# Reviewing a minibinder against plant Arp2/3 complex subunit 5

The target was subunit 5 of the actin-related protein 2/3 complex from a land plant, part of the assembly that nucleates branched actin filaments.

Target sequence: MADDEDNGSSVLDVDTYVETESPEVIIARIEGKSRQVERLLRIPQYTEALETALMDAPTQTRDERCKSANWLLVHRVLMATKDVDGLLMGLNPELHDILMKYLYRGLATGDRITCDLCLRLHEKLYDMAGIGCIMRAISDTQNLV

Starting binder sequence: MTKEQKKELKRMVKIVKKLKKSKNEKAVKKLAKIFLKAFKKYFGLSEKESKEVKKLFDELLNQ

Predicted complex (target, then binder):
Amino acid sequence: MADDEDNGSSVLDVDTYVETESPEVIIARIEGKSRQVERLLRIPQYTEALETALMDAPTQTRDERCKSANWLLVHRVLMATKDVDGLLMGLNPELHDILMKYLYRGLATGDRITCDLCLRLHEKLYDMAGIGCIMRAISDTQNLV
Amino acid sequence: MTKEQKKELKRMVKIVKKLKKSKNEKAVKKLAKIFLKAFKKYFGLSEKESKEVKKLFDELLNQ
Repeated sequence: MADDEDNGSSVLDVDTYVETESPEVIIARIEGKSRQVERLLRIPQYTEALETALMDAPTQTRDERCKSANWLLVHRVLMATKDVDGLLMGLNPELHDILMKYLYRGLATGDRITCDLCLRLHEKLYDMAGIGCIMRAISDTQNLV
Repeated sequence: MTKEQKKELKRMVKIVKKLKKSKNEKAVKKLAKIFLKAFKKYFGLSEKESKEVKKLFDELLNQ
């Protein structure tokens, strides 16, 4: 019977809401990425480590444990590299927007060393990727890191 | 200023306000300069318009 479709249908549309993954699944995936990042940093392969950290970032969860875990992984790679220009020159351009979001997260931490590093990276990334990258990262309220 | 311009400027100010909590005044000034440069270029502002936007940015930042 479709009588529930009438003017109250927005209440009945709750079932169209779909959780994609549990936080535990997302954390396990981040732990796998962390092991790969550690291997790549020992070689070392900094750009590949950064791509691993950025790929499949937990933007589709509201769980801060997931978001913080992946931020720590990104931060680890950024702190390990000495050649910022080389890091960014090799980075897959499809990852520029997600990296820019992480730089804004880093700038918001209040840690002096992290802020200085993220600002340096932000300037270089802006020089490479243009103003569109800044504007897309700022405007996106749906895929937060 | 258009509605869109005001919306984006306020988002930029919000990000810089979060950075101000770090008490890293150098980082705040650097980010603000980058944002205002990007804003000017993205919206095609004249130098005069850019100065007006900077004044508004600074006013919003200090609220």

The site was mostly helical. Its hydrophobic surface included target Tyr104, Leu107, Leu119, Ile131, Ile134, Met135 and Ile138, with polar Arg112, Asp116, Glu123 and Ser139 nearby. The 63-residue binder laid two helices across it.

Each mutant was made from the best design so far. All structures and effects on binding came from a model's predictions of the interface, and none was measured.

## Lys41 to Ala

Binder Lys41, in helix 2, only grazed target Ile131. With alanine, predicted binding was essentially unchanged, and the swap was not kept. Ala41 grazed the same residue, suggesting that the long, charged side chain had added little.

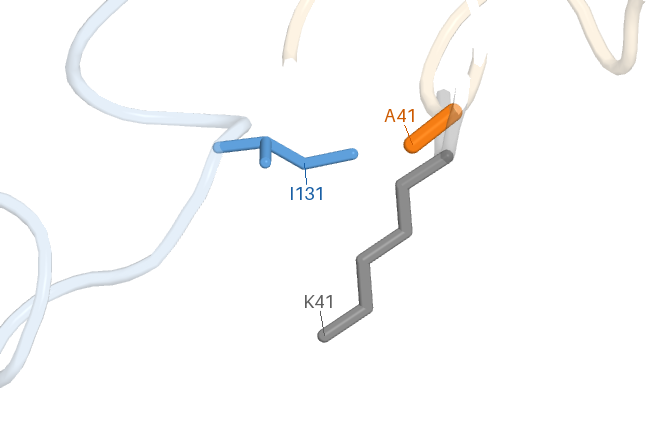
Lys41 to Ala beside target Ile131, with the old side chain gray, the new one orange and the target blue. Throughout, dashed lines are the polar contacts of just the one model drawn; a bond that most other predictions lack is treated as absent in the text.

## Lys41 to Pro

The same lysine, at the edge of target Ile131, became proline. This mutant ranked lower and could not be placed reliably. Since alanine had been tolerated, proline probably disturbed the helical backbone.

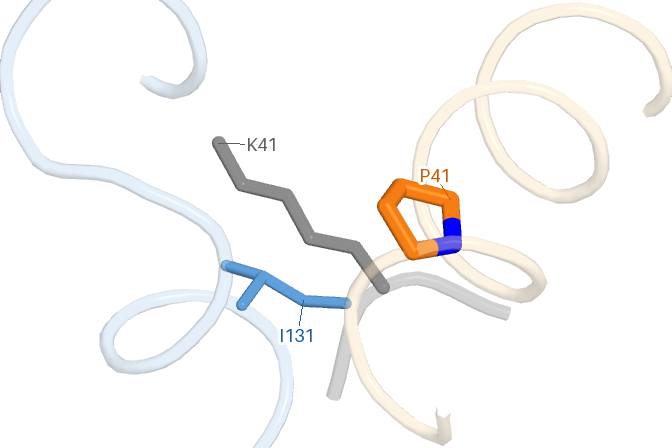
Lys41 to Pro beside target Ile131.

## Tyr42 to Leu

Binder Tyr42, in helix 2, rested against target Ile131 and Met135. Predicted affinity decreased with leucine. No dependable pose emerged, but the smaller side chain may have covered this hydrophobic patch less well than the ring.

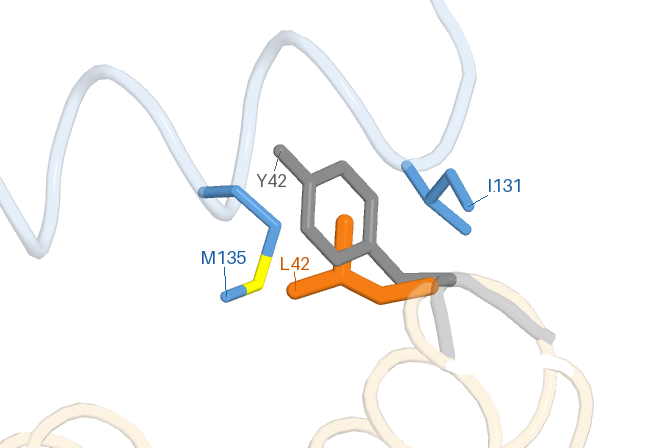
Tyr42 to Leu, laid onto the earlier design's pose, with target Ile131 and Met135.

## Met12 to Pro

In helix 1, binder Met12 lay against target Met135 and Ile138. The proline mutant was a poorer predicted binder, with an uncertain pose. Proline lacks a backbone amide hydrogen, so it likely cost helix stability as well as hydrophobic contact.

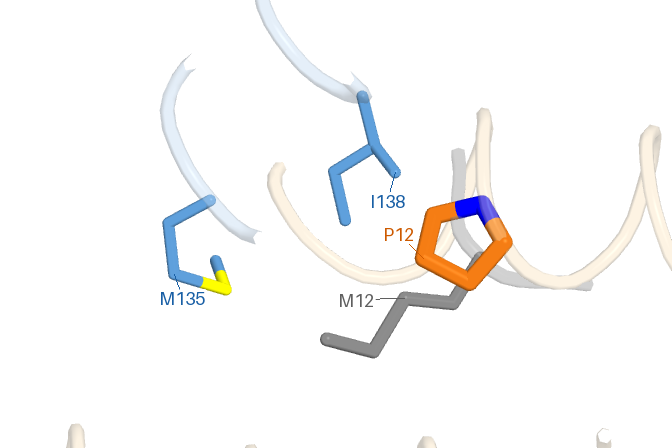
Met12 to Pro with target Met135 and Ile138.

## Lys23 to Gly

Binder Lys23 sat in the loop between the two helices and made no consistent target contact. Glycine greatly improved predicted binding and was carried forward.

Gly23 made no consistent contact either, but binder Ser22 gained target Cys115. Meanwhile, binder Leu19 and Leu31 lost target Leu107, and binder Lys30 lost target Leu119. These contacts did not explain the gain. Glycine permits unusual backbone angles and may have eased the turn.

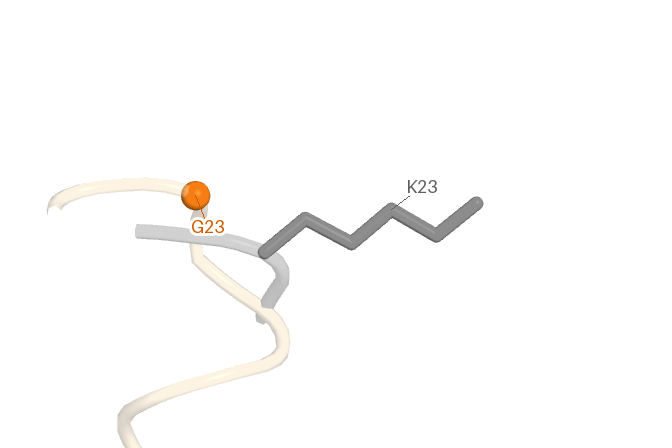
Lys23 to Gly, with no target residue near enough to draw.

## Lys18 to Arg, Asn24 to Lys and Phe35 to Ile

Binder Lys18, in helix 1, touched target Ala108. Loop residue Asn24 met target Arg112 and hydrogen-bonded to Asp116, while Phe35 in helix 2 contacted target Tyr104, Ile134 and Ile138. The mutant ranked far lower, without a reliable pose. Charge repulsion near target Arg112 or loss of the ring could have contributed, but the effects were not separable.

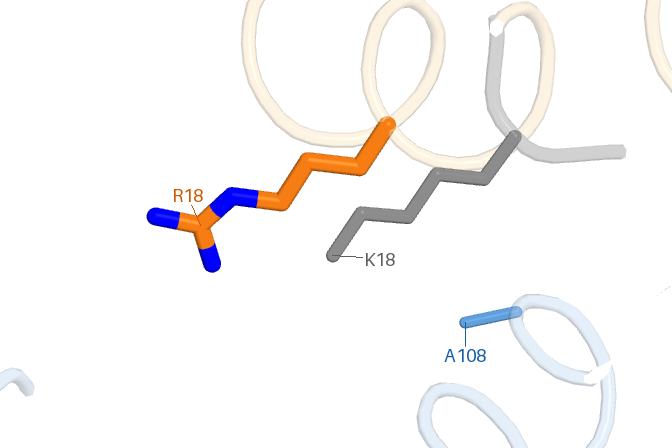
Lys18 to Arg beside target Ala108.

## Phe43 to Met

Binder Phe43, in helix 2, only brushed target Met135. Methionine sharply reduced predicted binding. It held no regular target contact, and binder Ile34 lost target Tyr126. The ring may have supported the binder's own fold.

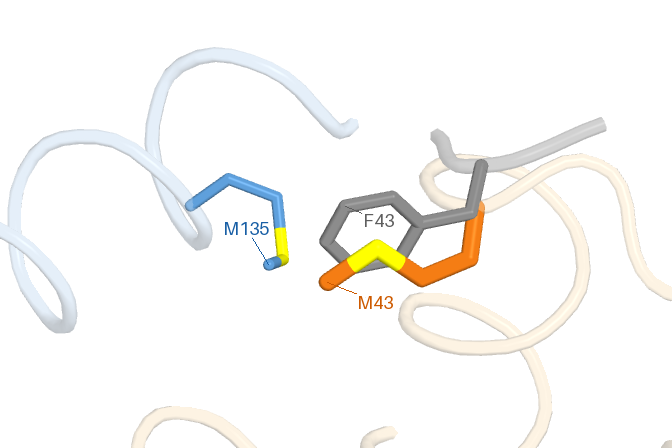
Phe43 to Met beside target Met135.

## Ile15 to Tyr

Binder Ile15, in helix 1, nestled against target Tyr104 and Ile138. The tyrosine mutant underperformed badly in silico. It retained both partners, although binder Asn24 lost target Arg112. The bulkier, more polar side chain may have fitted poorly and shifted the binder.

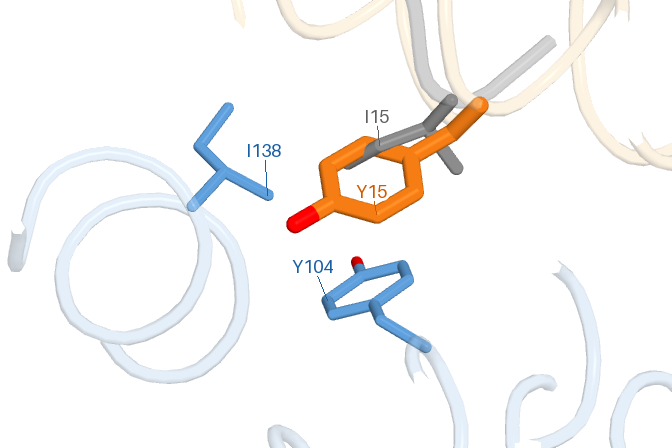
Ile15 to Tyr with target Tyr104 and Ile138.

## Lys41 to Glu

In the best design so far, binder Lys41 leaned on target Ile131. Reversing its charge left predicted affinity about the same, and lysine stayed. Glu41 kept that contact, while binder Ser22 lost target Gly110. Charge seemed unimportant beside this nonpolar partner.

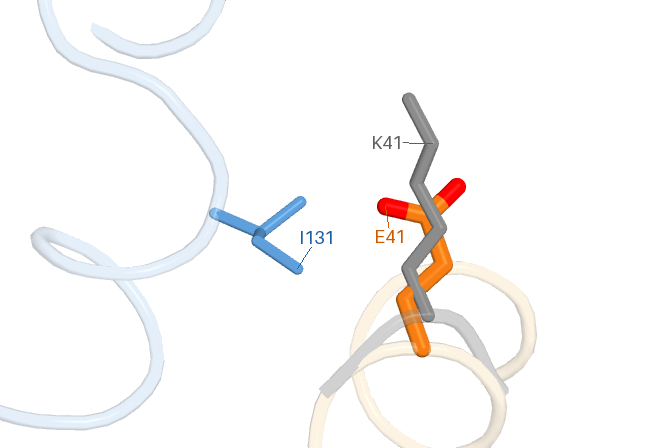
Lys41 to Glu beside target Ile131.

## Glu8 to Leu, Asn24 to Glu and Lys30 to Asn

Binder Glu8, in helix 1, touched target Met135 and Ser139. Binder Asn24 engaged target Arg112 and Asp116, and Lys30 in helix 2 formed a salt bridge with target Glu123. Predicted affinity decreased steeply, and the pose was uncertain. Removing the bridge and placing an acid near target Asp116 were plausible causes, though neither was tested alone.

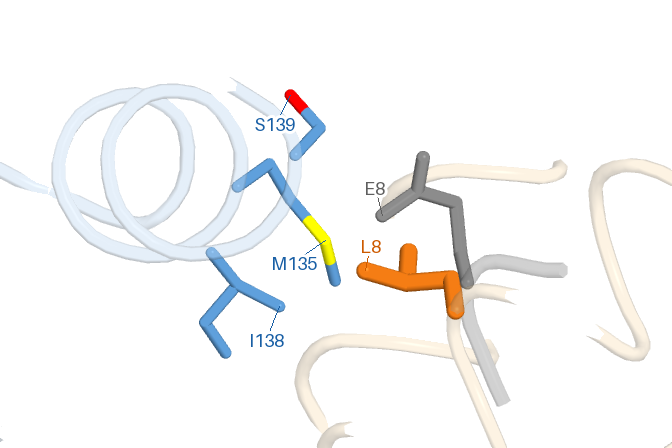
Glu8 to Leu with target Met135, Ile138 and Ser139.

## Lys21 to Tyr, Phe35 to Asn and Phe43 to Pro

Binder Lys21, in helix 1, skimmed target Gly110. Binder Phe35 sat against target Tyr104, Ile134 and Ile138, and binder Phe43 grazed target Met135. This was a far poorer predicted binder, with no trustworthy pose. A polar group on the hydrophobic face and a proline within helix 2 could each have hurt.

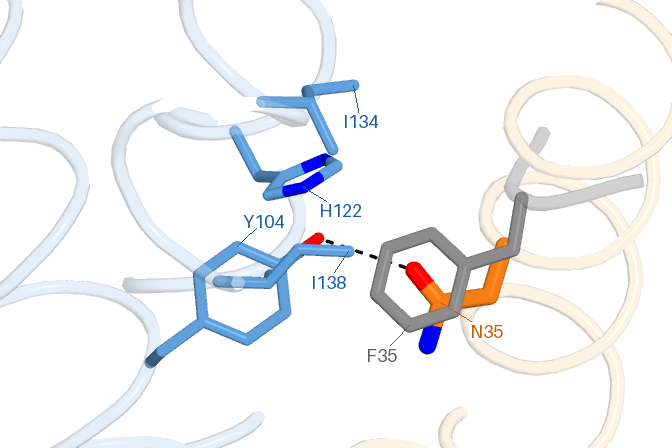
Phe35 to Asn with target Tyr104, His122, Ile134 and Ile138.

## Phe43 to Tyr

This swap added a hydroxyl to binder Phe43, which lightly touched target Met135. Predicted binding improved, giving a new best design so far.

Tyr43 remained marginal to the interface. Binder Arg11 gained a hydrogen bond to the backbone of target Ile138, while binder Ile15 and Ile34 lost target Ile138 and Tyr126, respectively. The benefit was probably indirect, with the ring preserving packing that methionine could not.

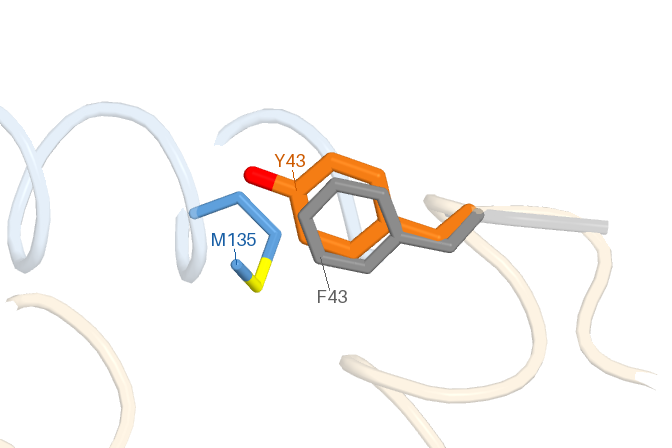
Phe43 to Tyr beside target Met135.

## Glu4 to Val, Phe35 to Pro and Tyr42 to Leu

Binder Glu4, in helix 1, just reached target Ser139. Binder Phe35 covered target Tyr104, Ile134 and Ile138, and binder Tyr42 covered target Ile131 and Met135. The mutant ranked much lower and lacked a dependable pose. Leu42 had already underperformed alone, and Pro35 likely added helix distortion.

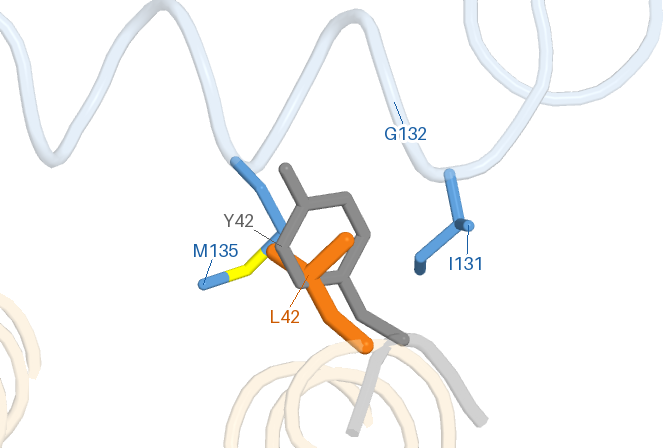
Tyr42 to Leu with target Ile131, Gly132 and Met135.

## Tyr43 to Asp

Binder Tyr43, in faint contact with target Met135, became aspartate. Predicted binding was greatly reduced, and the binder's placement was unclear. Together with the methionine result, this suggested that the position preferred an aromatic ring.

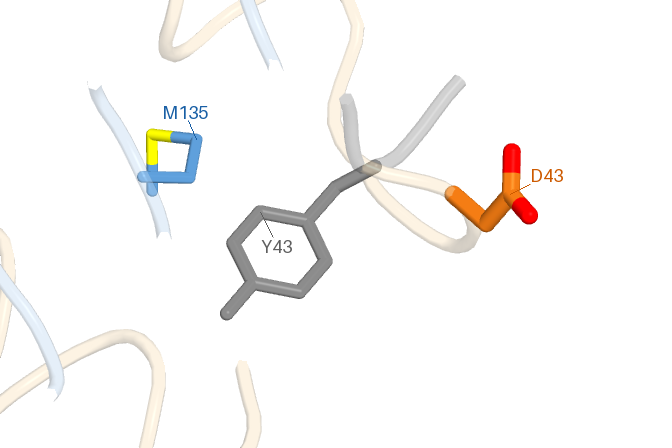
Tyr43 to Asp, laid onto the earlier design's pose, with target Met135.

## Lys18 to Arg

Binder Lys18, which lay on target Ala108, was now swapped alone. The mutant underperformed by a wide margin in silico. Arg18 kept both the charge and the contact, so neither explained the loss. Its broader tip may have been harder to accommodate.

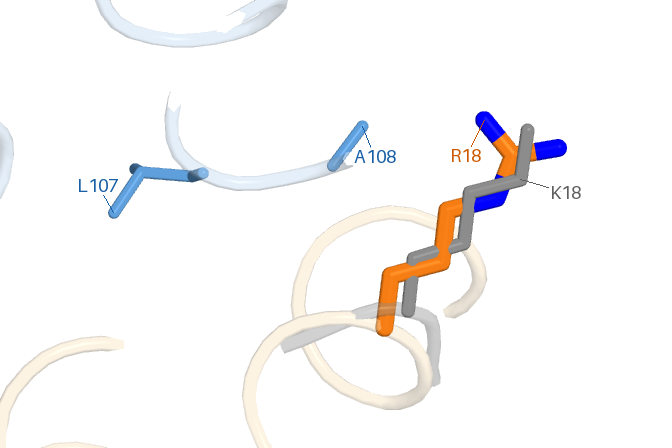
Lys18 to Arg with target Leu107 and Ala108.

## Glu8 to Asp, Lys18 to Gly and Lys21 to Arg

Binder Glu8 touched target Ile138 and hydrogen-bonded to Ser139. Binder Lys18 met target Ala108, and binder Lys21 grazed target Gly110. Predicted affinity increased, and all three swaps were carried forward.

Asp8 kept both partners without the hydrogen bond, Gly18 skimmed target Leu107, Ala108 and Gly110, and Arg21 hydrogen-bonded to the backbone of target Ala108. Target Leu107 gained packing from binder Ile15 and a backbone-to-backbone hydrogen bond with binder Leu19. Binder Lys7 reached target Thr141, while binder Phe35 lost target Ile138. Glycine may have let helix 1 settle closer, but no single swap could be credited.

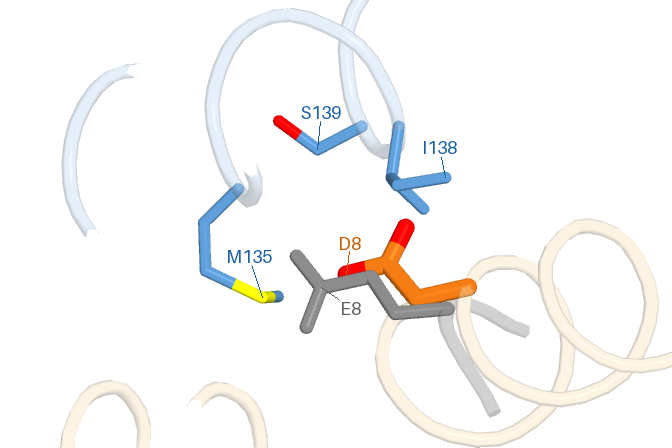
Glu8 to Asp with target Met135, Ile138 and Ser139.

## Phe35 to Tyr

Binder Phe35 now rested on target Tyr104 and Ile134. Tyrosine made a much poorer predicted binder. Both contacts survived, but binder Ala27 and Ile34 lost target Leu119 and Tyr126, respectively. Burying a hydroxyl here may have been costly and nudged helix 2 away.

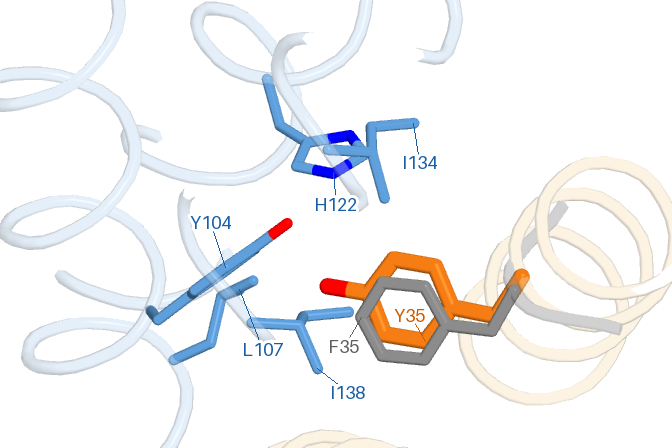
Phe35 to Tyr with target Tyr104, Leu107, His122, Ile134 and Ile138.

## Lys41 to Phe

Binder Lys41 still lay against target Ile131. With phenylalanine, predicted binding was about level, and the swap was dropped. Phe41 kept the contact. Target Met135 gained binder Asp8 and Phe39 but lost binder Ala38, and binder Ile34 lost target Tyr126. These changes may have cancelled out.

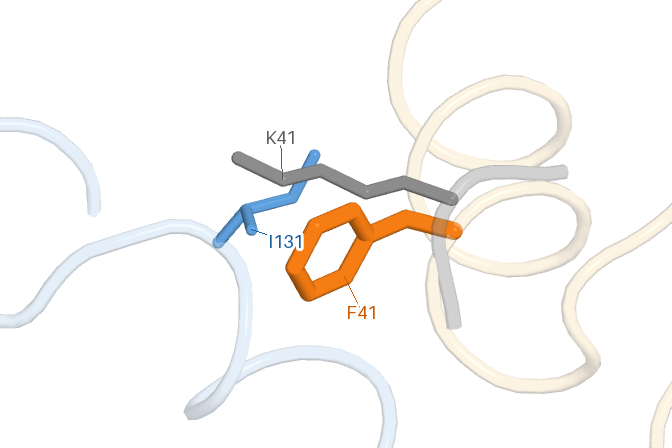
Lys41 to Phe beside target Ile131.

## The final design and what the target favored

The best design overall combined Glu8 to Asp, Lys18 to Gly, Lys21 to Arg, Lys23 to Gly and Phe43 to Tyr. It ranked far higher than the start, and its interface was predicted with confidence.

Final binder sequence: MTKEQKKDLKRMVKIVKGLKRSGNEKAVKKLAKIFLKAFKKYYGLSEKESKEVKKLFDELLNQ

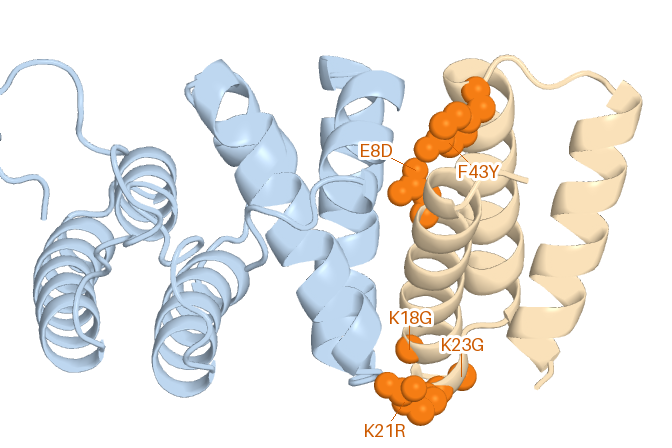
The final complex, with the target pale blue, the binder pale orange and side chains that differ from the start as orange spheres.

The predictions favored a closely fitted hydrophobic face. Binder Met12, Ile15, Leu19, Phe35, Ala38 and Tyr42 carried it, covering target Tyr104, Leu107, Leu119, Ile131, Ile134, Met135 and Ile138. Isoleucine at 15 and phenylalanine at 35 outranked tyrosine, whereas tyrosine at 42 outranked leucine.

Long, basic side chains supplied polar contacts around that face. Binder Lys7 bonded to target Thr141, binder Arg11 and Arg21 to the target backbone, and binder Lys30 to target Glu123. The predictions also favored glycine at binder position 23 and an aromatic ring at 43, preferably tyrosine, although neither made much target contact. Asp8, Gly18 and Arg21 were supported only as a set, and position 41 accepted small, charged or aromatic side chains.

The predictions argued against proline in either helix, arginine at binder position 18, extra bulk at 15, a hydroxyl at 35, and loss of the ring at 42 or 43.